What does this site ask of a binder? It sets a greasy patch beside a scatter of charges. The target is the toxin CcdB, from Burkholderiales, and the surface in question exposes Phe59, Val60, Ile61, Phe91 and Leu94. Close by lie acidic Asp62, Asp65, Glu90 and Asp97 and basic Lys83, Arg84 and Arg101. A binder has to cover the oily part without burying a charge that has no partner.

How sure is any of this? Everything below, structures and outcomes alike, is computed by a structural model and probable at best; none of it has been checked by experiment.

Target, CcdB: MARFDLYLNPNEDSRNSTPYVVDVQSDHVGSLPTRVVIPLRRSNLLGYTGAPSDLLPSFVIDGEDCFLDTPAMAAVPAGVLGKRIGSLGEFRGLIADARDRLFGGY

Starting binder, a nanobody: QVQLVESGGGLVQAGDSLRVSCAGSGFAFSRTLLGWFRQAPGKEREFVASISGRGYPNYADSVRGRFTISRDNAESMMYLQMNSLKPEDTAVYYCAALQLTRTSGGDLELKTYWGQGTQVTVSS

This is the structural model for those sequences.
């Protein structure tokens, strides 16, 4: 598993609203028992948040509009992440800007 | 098969505007994340802008406020309007589509498809 790898949401109860998670943990700390992930939520949930696009970047995965719910990042046990579906590594700058917006910018 | 063809690149002066276009075929255009990336000589390819199926744009900080991404799903076209161009915007601009496909082994794989690129050169 590597930074920016994409997985199905390991929590089946929330998978309908939150189909995927993105690994955003640095590979320098890849031996930790947990990974920090950000959920990708279906975009029909955007209507009540009024979210700025630089904090909540939009994606389309398997034909579904999603947004990266950057404030909802959380650690999960590394063992619950199943098979890697692919990578959002090409979008690393977009994801890093969203993280920086959350923690350090306006 | 997925095909992406860019057009509209050229040589312009700093401060000018330029519009590049991408024609897409061979996939469900309206249900696909589309984007623009660029690569300057000696540099890694970098994200510029993307647009979701519902039309929500994302921008790199370096272009926010100057560039506008759009899509025309009826014509299967994506555009990048580039205003207030700077010499540092000089690059080959690539159209991209993010697809979830099934491999020969039956697994799902997320893959980015690329066009051939169009050269944008901004002289000082």
């Amino acid at each position: 598993m590597a930074r920016f790898d994409l997985y199905l949401n390991p929590n089946e109860d929330s998978r309908n609203s939150t189909p995927y998670v993105v690994d955003v943990q640095s590979d320098h700390v890849g031996s930790l028992p947990t990974r920090v992930v950000i959920p990708l939520r279906r975009s029909n949930l955007l209507g009540y948040t009024g979210a700025p696009s630089d904090l909540l970047p939009s994606f389309v995965i398997d034909g579904e509009d999603c947004f990266l719910d950057t404030p909802a990042m959380a650690a999960v046990p590394a063992g619950v992440l199943g098979k890697r579906i692919g990578s959002l590594g090409e979008f690393r700058g977009l994801i890093a800007d969203a993280r920086d917006r959350l923690f350090g910018g306006y | 098969q997925v095909q992406l063809v860019e057009s509209g690149g050229g040589l312009v002066q700093a401060g000018d505007s330029l519009r590049v276009s991408c024609a897409g075929s061979g996939f469900a255009f309206s249900r696909t994340l589309l984007g623009w990336f660029r690569q300057a000589p000696g540099k890694e390819r970098e994200f510029v802008a993307s647009i979701s199926g519902r039309g929500y744009p994302n921008y790199a900080d370096s272009v926010r406020g100057r560039f506008t991404i759009s899509r025309d799903n009826a014509e299967s076209m994506m555009y990048l309007q580039m205003n207030s161009l700077k010499p540092e915007d000089t690059a080959v601009y690539y159209c991209a589509a993010l697809q979830l496909t099934r491999t020969s082994g039956g697994d799902l794989e997320l893959k980015t498809y690329w066009g051939q690129g169009t050269q944008v050169t901004v002289s000082s």

How does the starting nanobody sit? Residues are numbered sequentially along each chain, not by an antibody scheme. In CDR1, Leu33 lies against the target's Phe59, Val60 and Phe91. CDR2 reaches the target's Asp65 and Ser58, largely through hydrogen bonds. CDR3 places Leu98, Leu100 and Leu110 on the surface, with Asp107 in a salt bridge to the target's Lys83. This design is the first incumbent.

## Asp107→Glu/Leu108→Trp/Leu110→Asp

What if three CDR3 residues change together: Asp107→Glu/Leu108→Trp/Leu110→Asp? Computed binding goes down by a large margin, and the incumbent stays. Before the change, Asp107 pairs with the target's Lys83, Leu108 just grazes Ile85, and Leu110 rests on Ile61 while sharing a backbone hydrogen bond with Ile85. Afterwards the model finds no placement it trusts, so there are no new contacts to read. One possible factor is the acidic Asp110 arriving where a leucine met oily Ile61, but the three mutations cannot be separated.

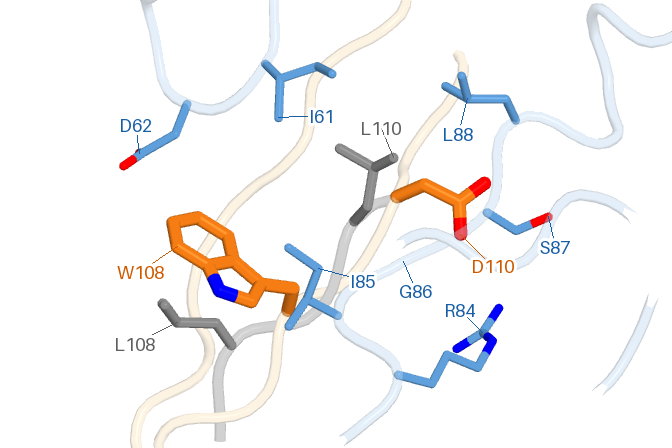
Close-up of Leu108→Trp and Leu110→Asp, with the old side chains gray, the new ones orange and target residues, including Ile61, Arg84 and Ile85, blue. Only one of the repeated predictions is pictured each time, with dashes for its possible hydrogen bonds; the text goes by what most predictions agree on, which may be fewer bonds.

## Arg31→Thr/Leu33→Val/Asp107→Asn

Can the binder take Arg31→Thr/Leu33→Val in CDR1 along with Asp107→Asn in CDR3? This mutant falls far behind in the prediction and is dropped. In the incumbent, Arg31 lies on the target's Gly63, Leu33 covers Phe59, Val60 and Phe91, and Asp107 bridges to Lys83. The mutant has no reliable pose. All three mutations shrink a side chain or remove a charge, which probably weakens the hold, though the blame cannot be divided among them.

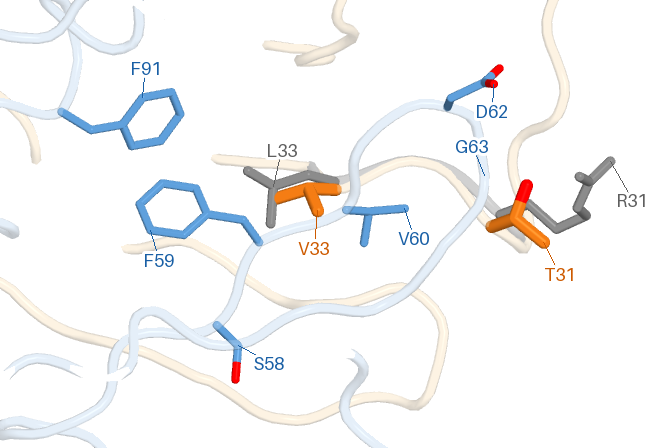
Close-up of Arg31→Thr and Leu33→Val, the mutant laid onto the earlier design's pose, with target residues Phe59, Val60, Gly63 and Phe91.

## Gly53→Glu/Arg54→Lys/Leu98→Val

What do Gly53→Glu/Arg54→Lys in CDR2 and Leu98→Val in CDR3 do as a set? The set is predicted to diminish binding greatly, so the incumbent is kept. Originally the backbones of Gly53 and Arg54 both hydrogen-bond to the target's Asp65, and Leu98 touches Phe91. No dependable pose replaces this. A glutamate beside Asp65 sets negative against negative, a likely source of trouble, but the test does not isolate it.

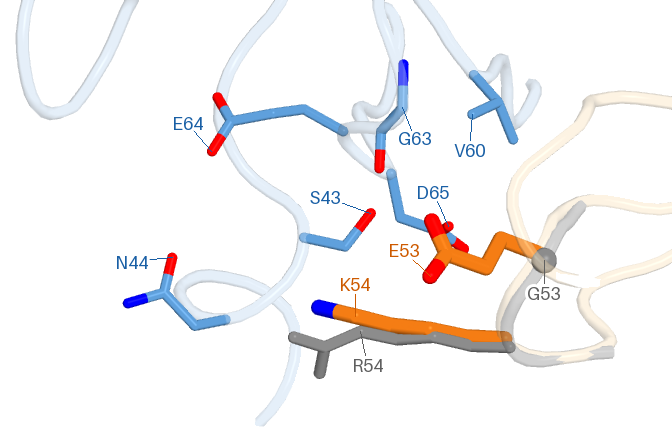
Close-up of Gly53→Glu and Arg54→Lys, the mutant laid onto the earlier design's pose, with target residues Asn44, Gly63 and Asp65.

## Leu110→Phe

Does a bigger, aromatic side chain help at position 110 of CDR3, through Leu110→Phe? Predicted affinity decreases sharply, and the incumbent holds its place. The contacts alone would suggest otherwise: Phe110 keeps Ile61 and the backbone hydrogen bond with Ile85, and adds the target's Leu6, Asp62 and Gly86. Elsewhere, though, the binder's Leu98 lets go of Phe91. Perhaps the bulkier ring shifts the loop, gaining at one end and losing at the other.

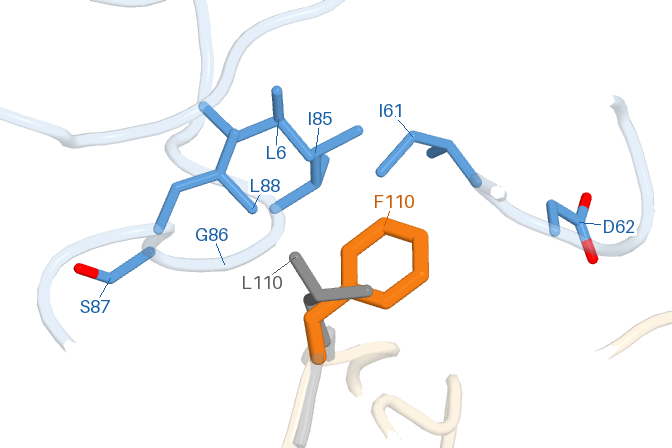
Close-up of Leu110→Phe, with target residues Leu6, Ile61, Asp62, Ile85 and Gly86.

## Arg54→Gly

How much does the Arg54 side chain matter, if Arg54→Gly removes it from CDR2? Computed binding stays about level, and the incumbent is retained. Arg54 has a backbone hydrogen bond to the target's Asp65 and also rests its side chain there. Gly54 keeps the hydrogen bond and loses the rest. The backbone contact seems to be the part that counts.

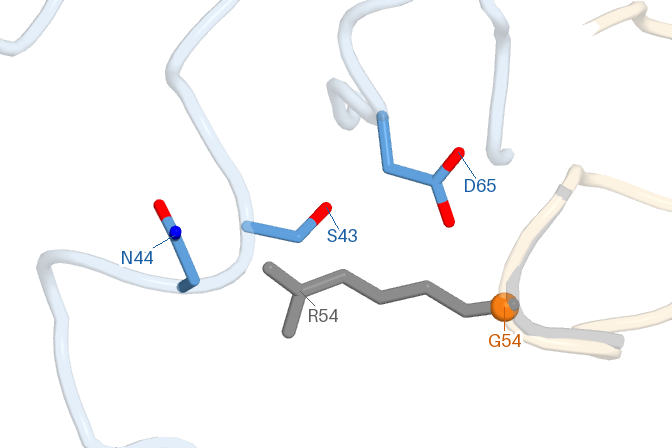
Close-up of Arg54→Gly, with target residues Ser43, Asn44 and Asp65.

## Leu33→Val

What does trimming one CDR1 side chain do, with Leu33→Val on its own? The mutant comes out far behind in the prediction, and the incumbent remains. Leu33 sits on the target's Phe59, Val60 and Phe91, in the oily part of the site. With valine there, the model no longer settles on a trustworthy pose. Valine is just as greasy but smaller, so it probably fills this spot less well.

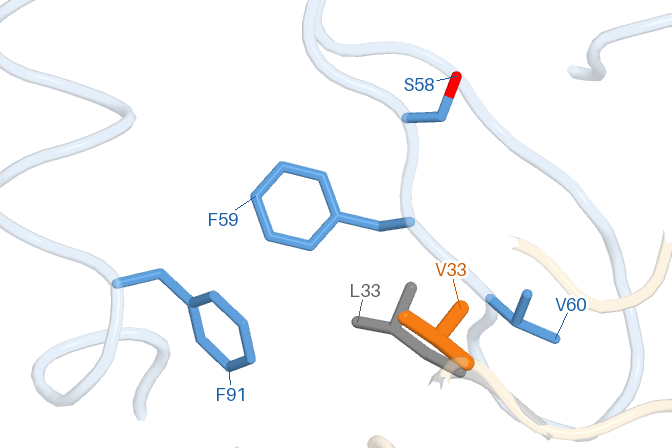
Close-up of Leu33→Val, the mutant laid onto the earlier design's pose, with target residues Phe59, Val60 and Phe91.

## Leu33→Phe

And if the same residue grows instead, through Leu33→Phe? Again computed binding goes down a long way, and the mutant is set aside. The neighbors at stake are the same three, Phe59, Val60 and Phe91 of the target, and again no reliable placement emerges. An aromatic ring might be expected to suit two phenylalanines, but it is also larger than leucine, and the space here may be too tight for it.

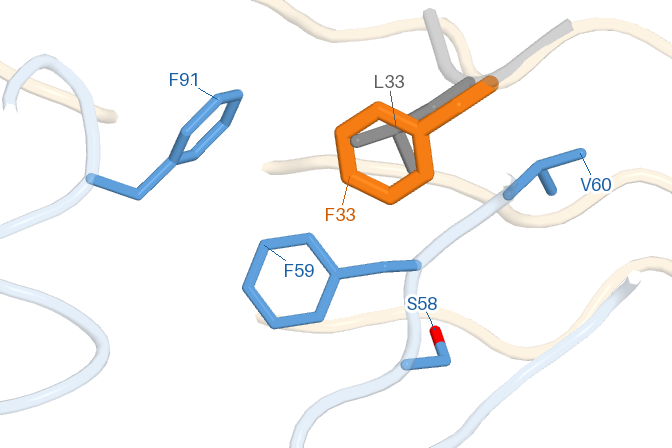
Close-up of Leu33→Phe, with target residues Ser58, Phe59, Val60 and Phe91.

## Ser50→Tyr

Is there room for a large side chain at position 50 in CDR2, as in Ser50→Tyr? The mutation is predicted to diminish binding severely, so the incumbent stands. Ser50 is small and only brushes the target's Ser58, Phe91 and Leu94. With tyrosine the pose is lost. The likeliest reading is crowding: a bulky ring lands where the two surfaces already lie close.

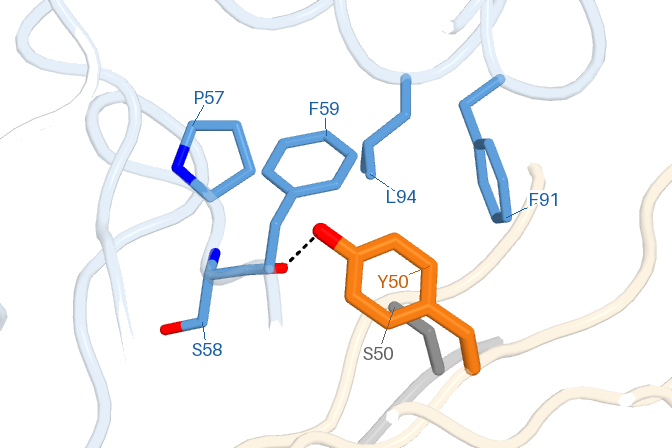
Close-up of Ser50→Tyr, with target residues Ser58, Phe91 and Leu94.

## Ser52→Ala

What happens if Ser52→Ala takes a hydroxyl away from CDR2? The mutant comes out ahead in the prediction and becomes the new incumbent. Ser52 hydrogen-bonds to the target's Asp65; Ala52 gives that up and makes only light contact with Ser58, Phe59, Val60 and Asp65. A lost hydrogen bond does not by itself explain a gain. Perhaps a nonpolar methyl is simply more at ease beside Phe59 and Val60.

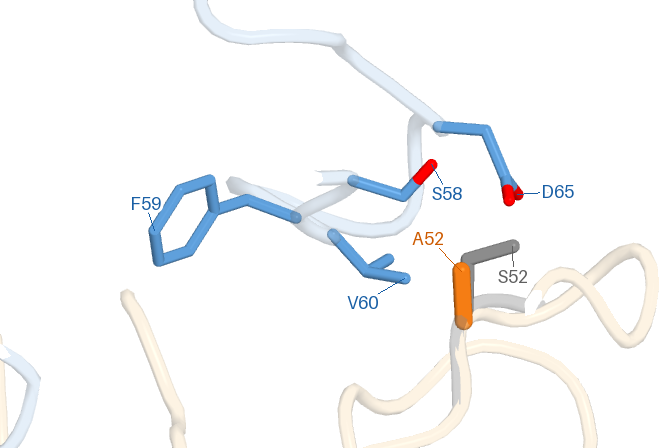
Close-up of Ser52→Ala, with target residues Ser58, Phe59, Val60 and Asp65.

## Leu33→Phe/Asn58→Thr/Leu110→Ile

Now carrying Ala52, how does the incumbent take Leu33→Phe/Asn58→Thr/Leu110→Ile, one mutation in each CDR? Predicted affinity drops heavily, and the incumbent is unchanged. Leu33 holds its usual oily trio; Asn58 touches the target's Pro57 and Leu94 and hydrogen-bonds to the backbone of Ser58; Leu110 now lies on Gly86 and Ser87. None of these can be traced in the mutant, which lacks a dependable pose. Phe33 alone does similar harm in the starting design, so it is a fair suspect, while the other two stay unjudged.

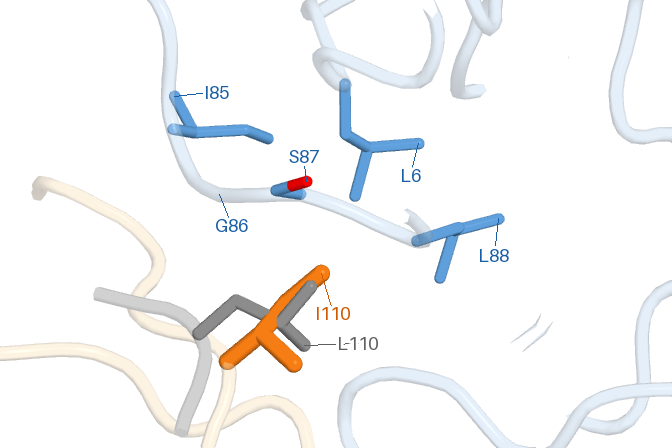
Close-up of Leu110→Ile, with target residues Leu6, Ile85, Gly86 and Ser87.

## Asn58→Phe

Would Asn58→Phe make better use of the surface around CDR2? Computed binding goes down, plainly though not drastically, and the incumbent is kept. Phe58 gathers more neighbors, adding the target's Ser53, Leu56 and Ser58 to Pro57 and Leu94. What it cannot do is replace the side-chain hydrogen bond from Asn58 to the backbone of Ser58. That lost polar contact probably outweighs the extra greasy ones.

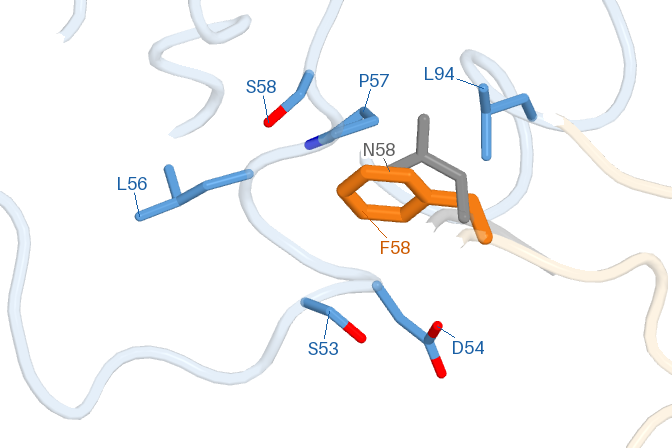
Close-up of Asn58→Phe, with target residues Ser53, Leu56, Pro57, Ser58 and Leu94.

## Leu33→Phe/Tyr56→Phe/Leu100→Ile

What comes of Leu33→Phe/Tyr56→Phe/Leu100→Ile, spread over the three CDRs? The mutant trails the incumbent by a wide margin in the prediction and goes no further. This time the pose can be read. Phe33 keeps Phe59, Val60 and Phe91 and adds Ser58; Phe56, like Tyr56, only skims Ser58; Ile100 keeps the target's Ile61 and Asp62 but loses Tyr20. So small a loss does not account for so large a drop, and the contacts leave it unexplained.

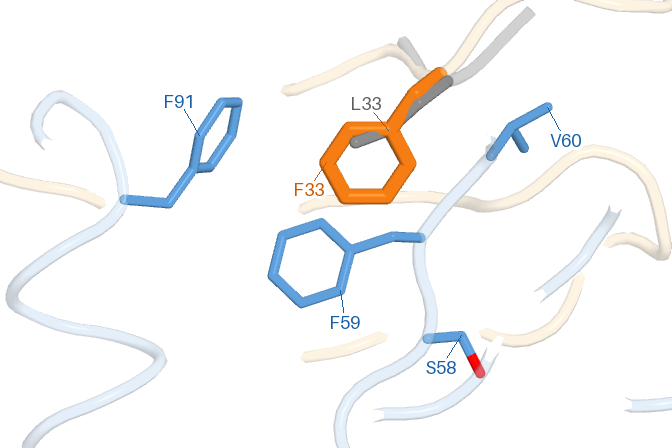
Close-up of Leu33→Phe, with target residues Ser58, Phe59, Val60 and Phe91.

## Leu98→Val

Does Leu98→Val, a small trim in CDR3, make a difference? It does: the mutation is predicted to diminish binding, by a clear but not large step, and the incumbent stays. Both side chains touch the same target residue, Phe91. Valine is smaller, so it probably covers less of that ring.

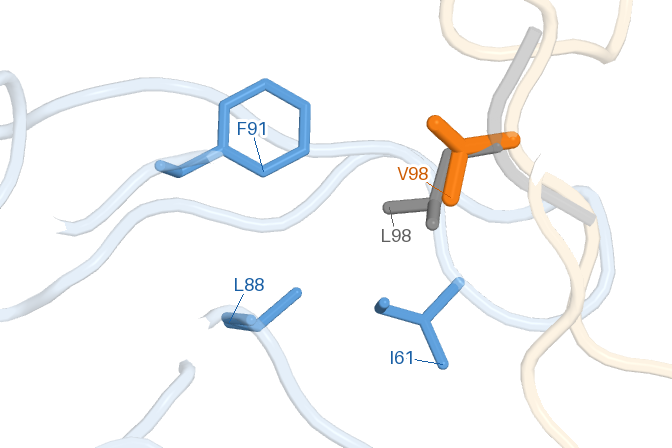
Close-up of Leu98→Val, with target residues Ile61, Leu88 and Phe91.

## Arg31→Pro/Ser50→Asp/Tyr56→Arg

Can new charges pay their way, in Arg31→Pro/Ser50→Asp/Tyr56→Arg across CDR1 and CDR2? Computed binding falls steeply, and the incumbent survives. Arg56 does find salt bridges with the target's Asp54 and Asp97. But Arg31 loses its hydrogen bond to the backbone of Gly63, Pro31 ends up near Val60 and Asp65 with a backbone hydrogen bond to Ser58, and Asp50 has no steady partner. The whole binder sits differently, so the new salt bridges may come at the price of the old fit; no single mutation can be blamed.

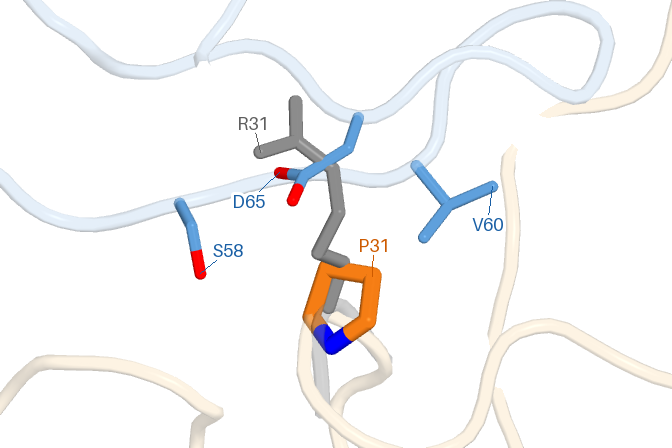
Close-up of Arg31→Pro, the old binder laid onto the new pose, with target residues Ser58, Val60 and Asp65.

## Leu33→Pro/Leu100→Ile/Leu110→Asp

How does Leu33→Pro in CDR1 fare with Leu100→Ile/Leu110→Asp in CDR3? This mutant is predicted to bind far more weakly than the incumbent, which remains. Leu33 covers Phe59, Val60 and Phe91, Leu100 meets the target's Tyr20, Ile61 and Asp62, and Leu110 lies on Gly86 and Ser87. No credible pose follows. Proline is a poor stand-in for leucine's bulk, which may matter here, but the combination leaves the cause open.

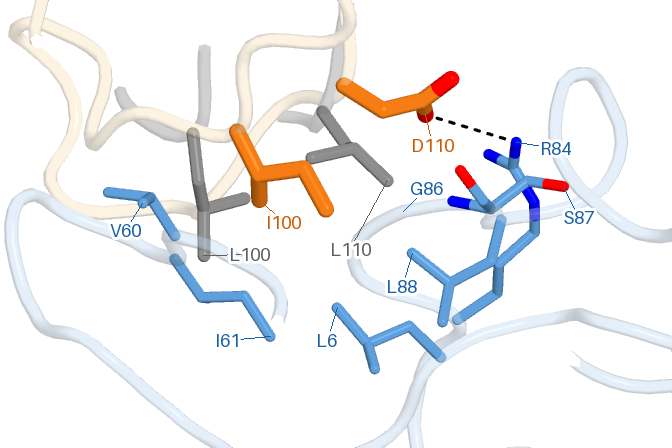
Close-up of Leu100→Ile and Leu110→Asp, with target residues Leu6, Ile61, Arg84, Gly86 and Ser87.

## Leu100→Ile/Leu108→Trp/Leu110→Asp

And with Leu33 left alone, what do Leu100→Ile/Leu108→Trp/Leu110→Asp do to CDR3? Together they are predicted to boost binding, and this mutant is the new incumbent. Asp110 forms a salt bridge with the target's Arg84 and hydrogen-bonds to the backbone of Ser87. Trp108 spreads from Ile85 to Tyr20 and Asp62. Ile100 reaches Leu6, Ile61 and Gly86 and gains a backbone hydrogen bond with Asp62, as does the binder's unchanged Arg102. Opposite charges meeting and a broad aromatic surface plausibly both help, but the credit belongs to the set.

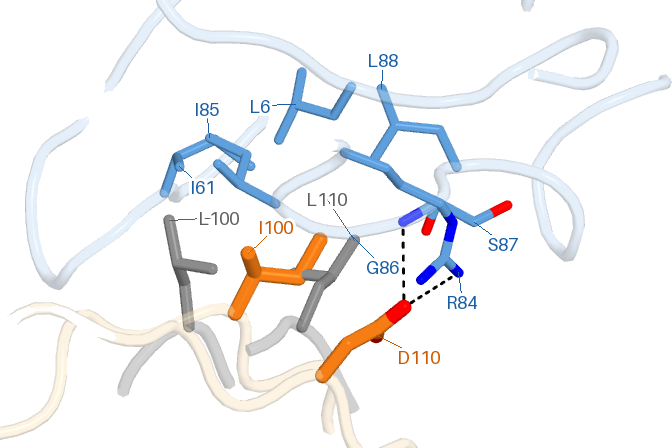
Close-up of Leu100→Ile and Leu110→Asp, with target residues Leu6, Ile61, Arg84, Gly86 and Ser87.

## Gly53→Ala

Does adding a methyl in CDR2, by Gly53→Ala, change anything? Hardly: predicted affinity is about the same, and the incumbent is not replaced. The backbone hydrogen bond to the target's Asp65 is there before and after. So small a nonpolar addition seems neither to disturb that bond nor to find anything new.

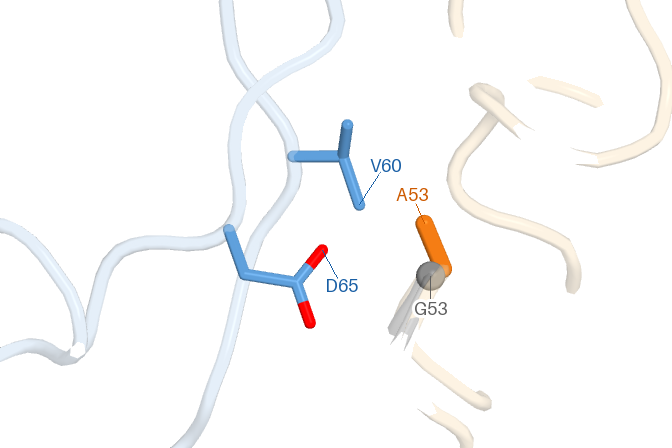
Close-up of Gly53→Ala, with target residues Val60 and Asp65.

## The design that remains

Which design is the overall best? It is the one carrying Ser52→Ala/Leu100→Ile/Leu108→Trp/Leu110→Asp, and its computed binding is far ahead of the starting nanobody's.

Final binder: QVQLVESGGGLVQAGDSLRVSCAGSGFAFSRTLLGWFRQAPGKEREFVASIAGRGYPNYADSVRGRFTISRDNAESMMYLQMNSLKPEDTAVYYCAALQITRTSGGDWEDKTYWGQGTQVTVSS

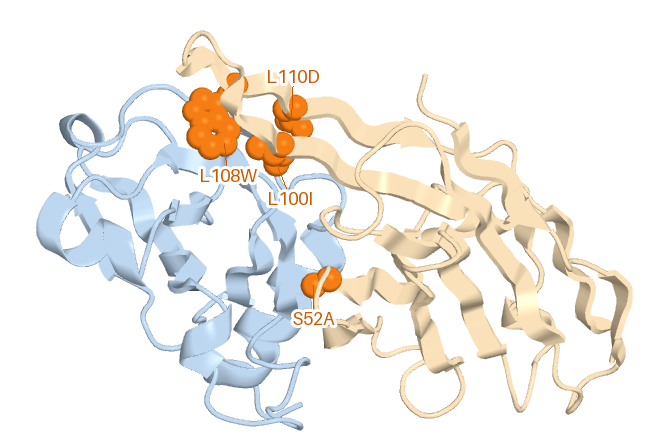
The whole final complex, with the target pale blue, the binder pale orange and the side chains that differ from the start shown as orange spheres.

## What this target wants

Which positions carry the interface? The predictions favor a leucine at 33 against the target's Phe59, Val60 and Phe91: valine and phenylalanine each fail there alone. They also favor leucine over valine at 98, against Phe91.

Where does polarity earn its place? At 58, asparagine, bonded to the backbone of Ser58, is preferred to a greasier phenylalanine. At 53 and 54 the backbone hydrogen bonds to Asp65 seem to matter most, since alanine at 53 and glycine at 54 change little. In CDR3, Asp110 facing Arg84 belongs to the favored set with Ile100 and Trp108, yet Asp110 also appears in two failed combinations, so its worth probably depends on its company. Asp107, opposite Lys83, is best kept, though its replacements were tried only alongside other mutations.

What should be avoided? Bulk at 50, where tyrosine fails, and a phenylalanine at 110, despite its added contacts. At 52, small and nonpolar alanine is favored over serine. An acidic residue at 53, near Asp65, looks risky but is untested alone. More contacts do not reliably mean stronger predicted binding here; fit and matched charge appear to count for more.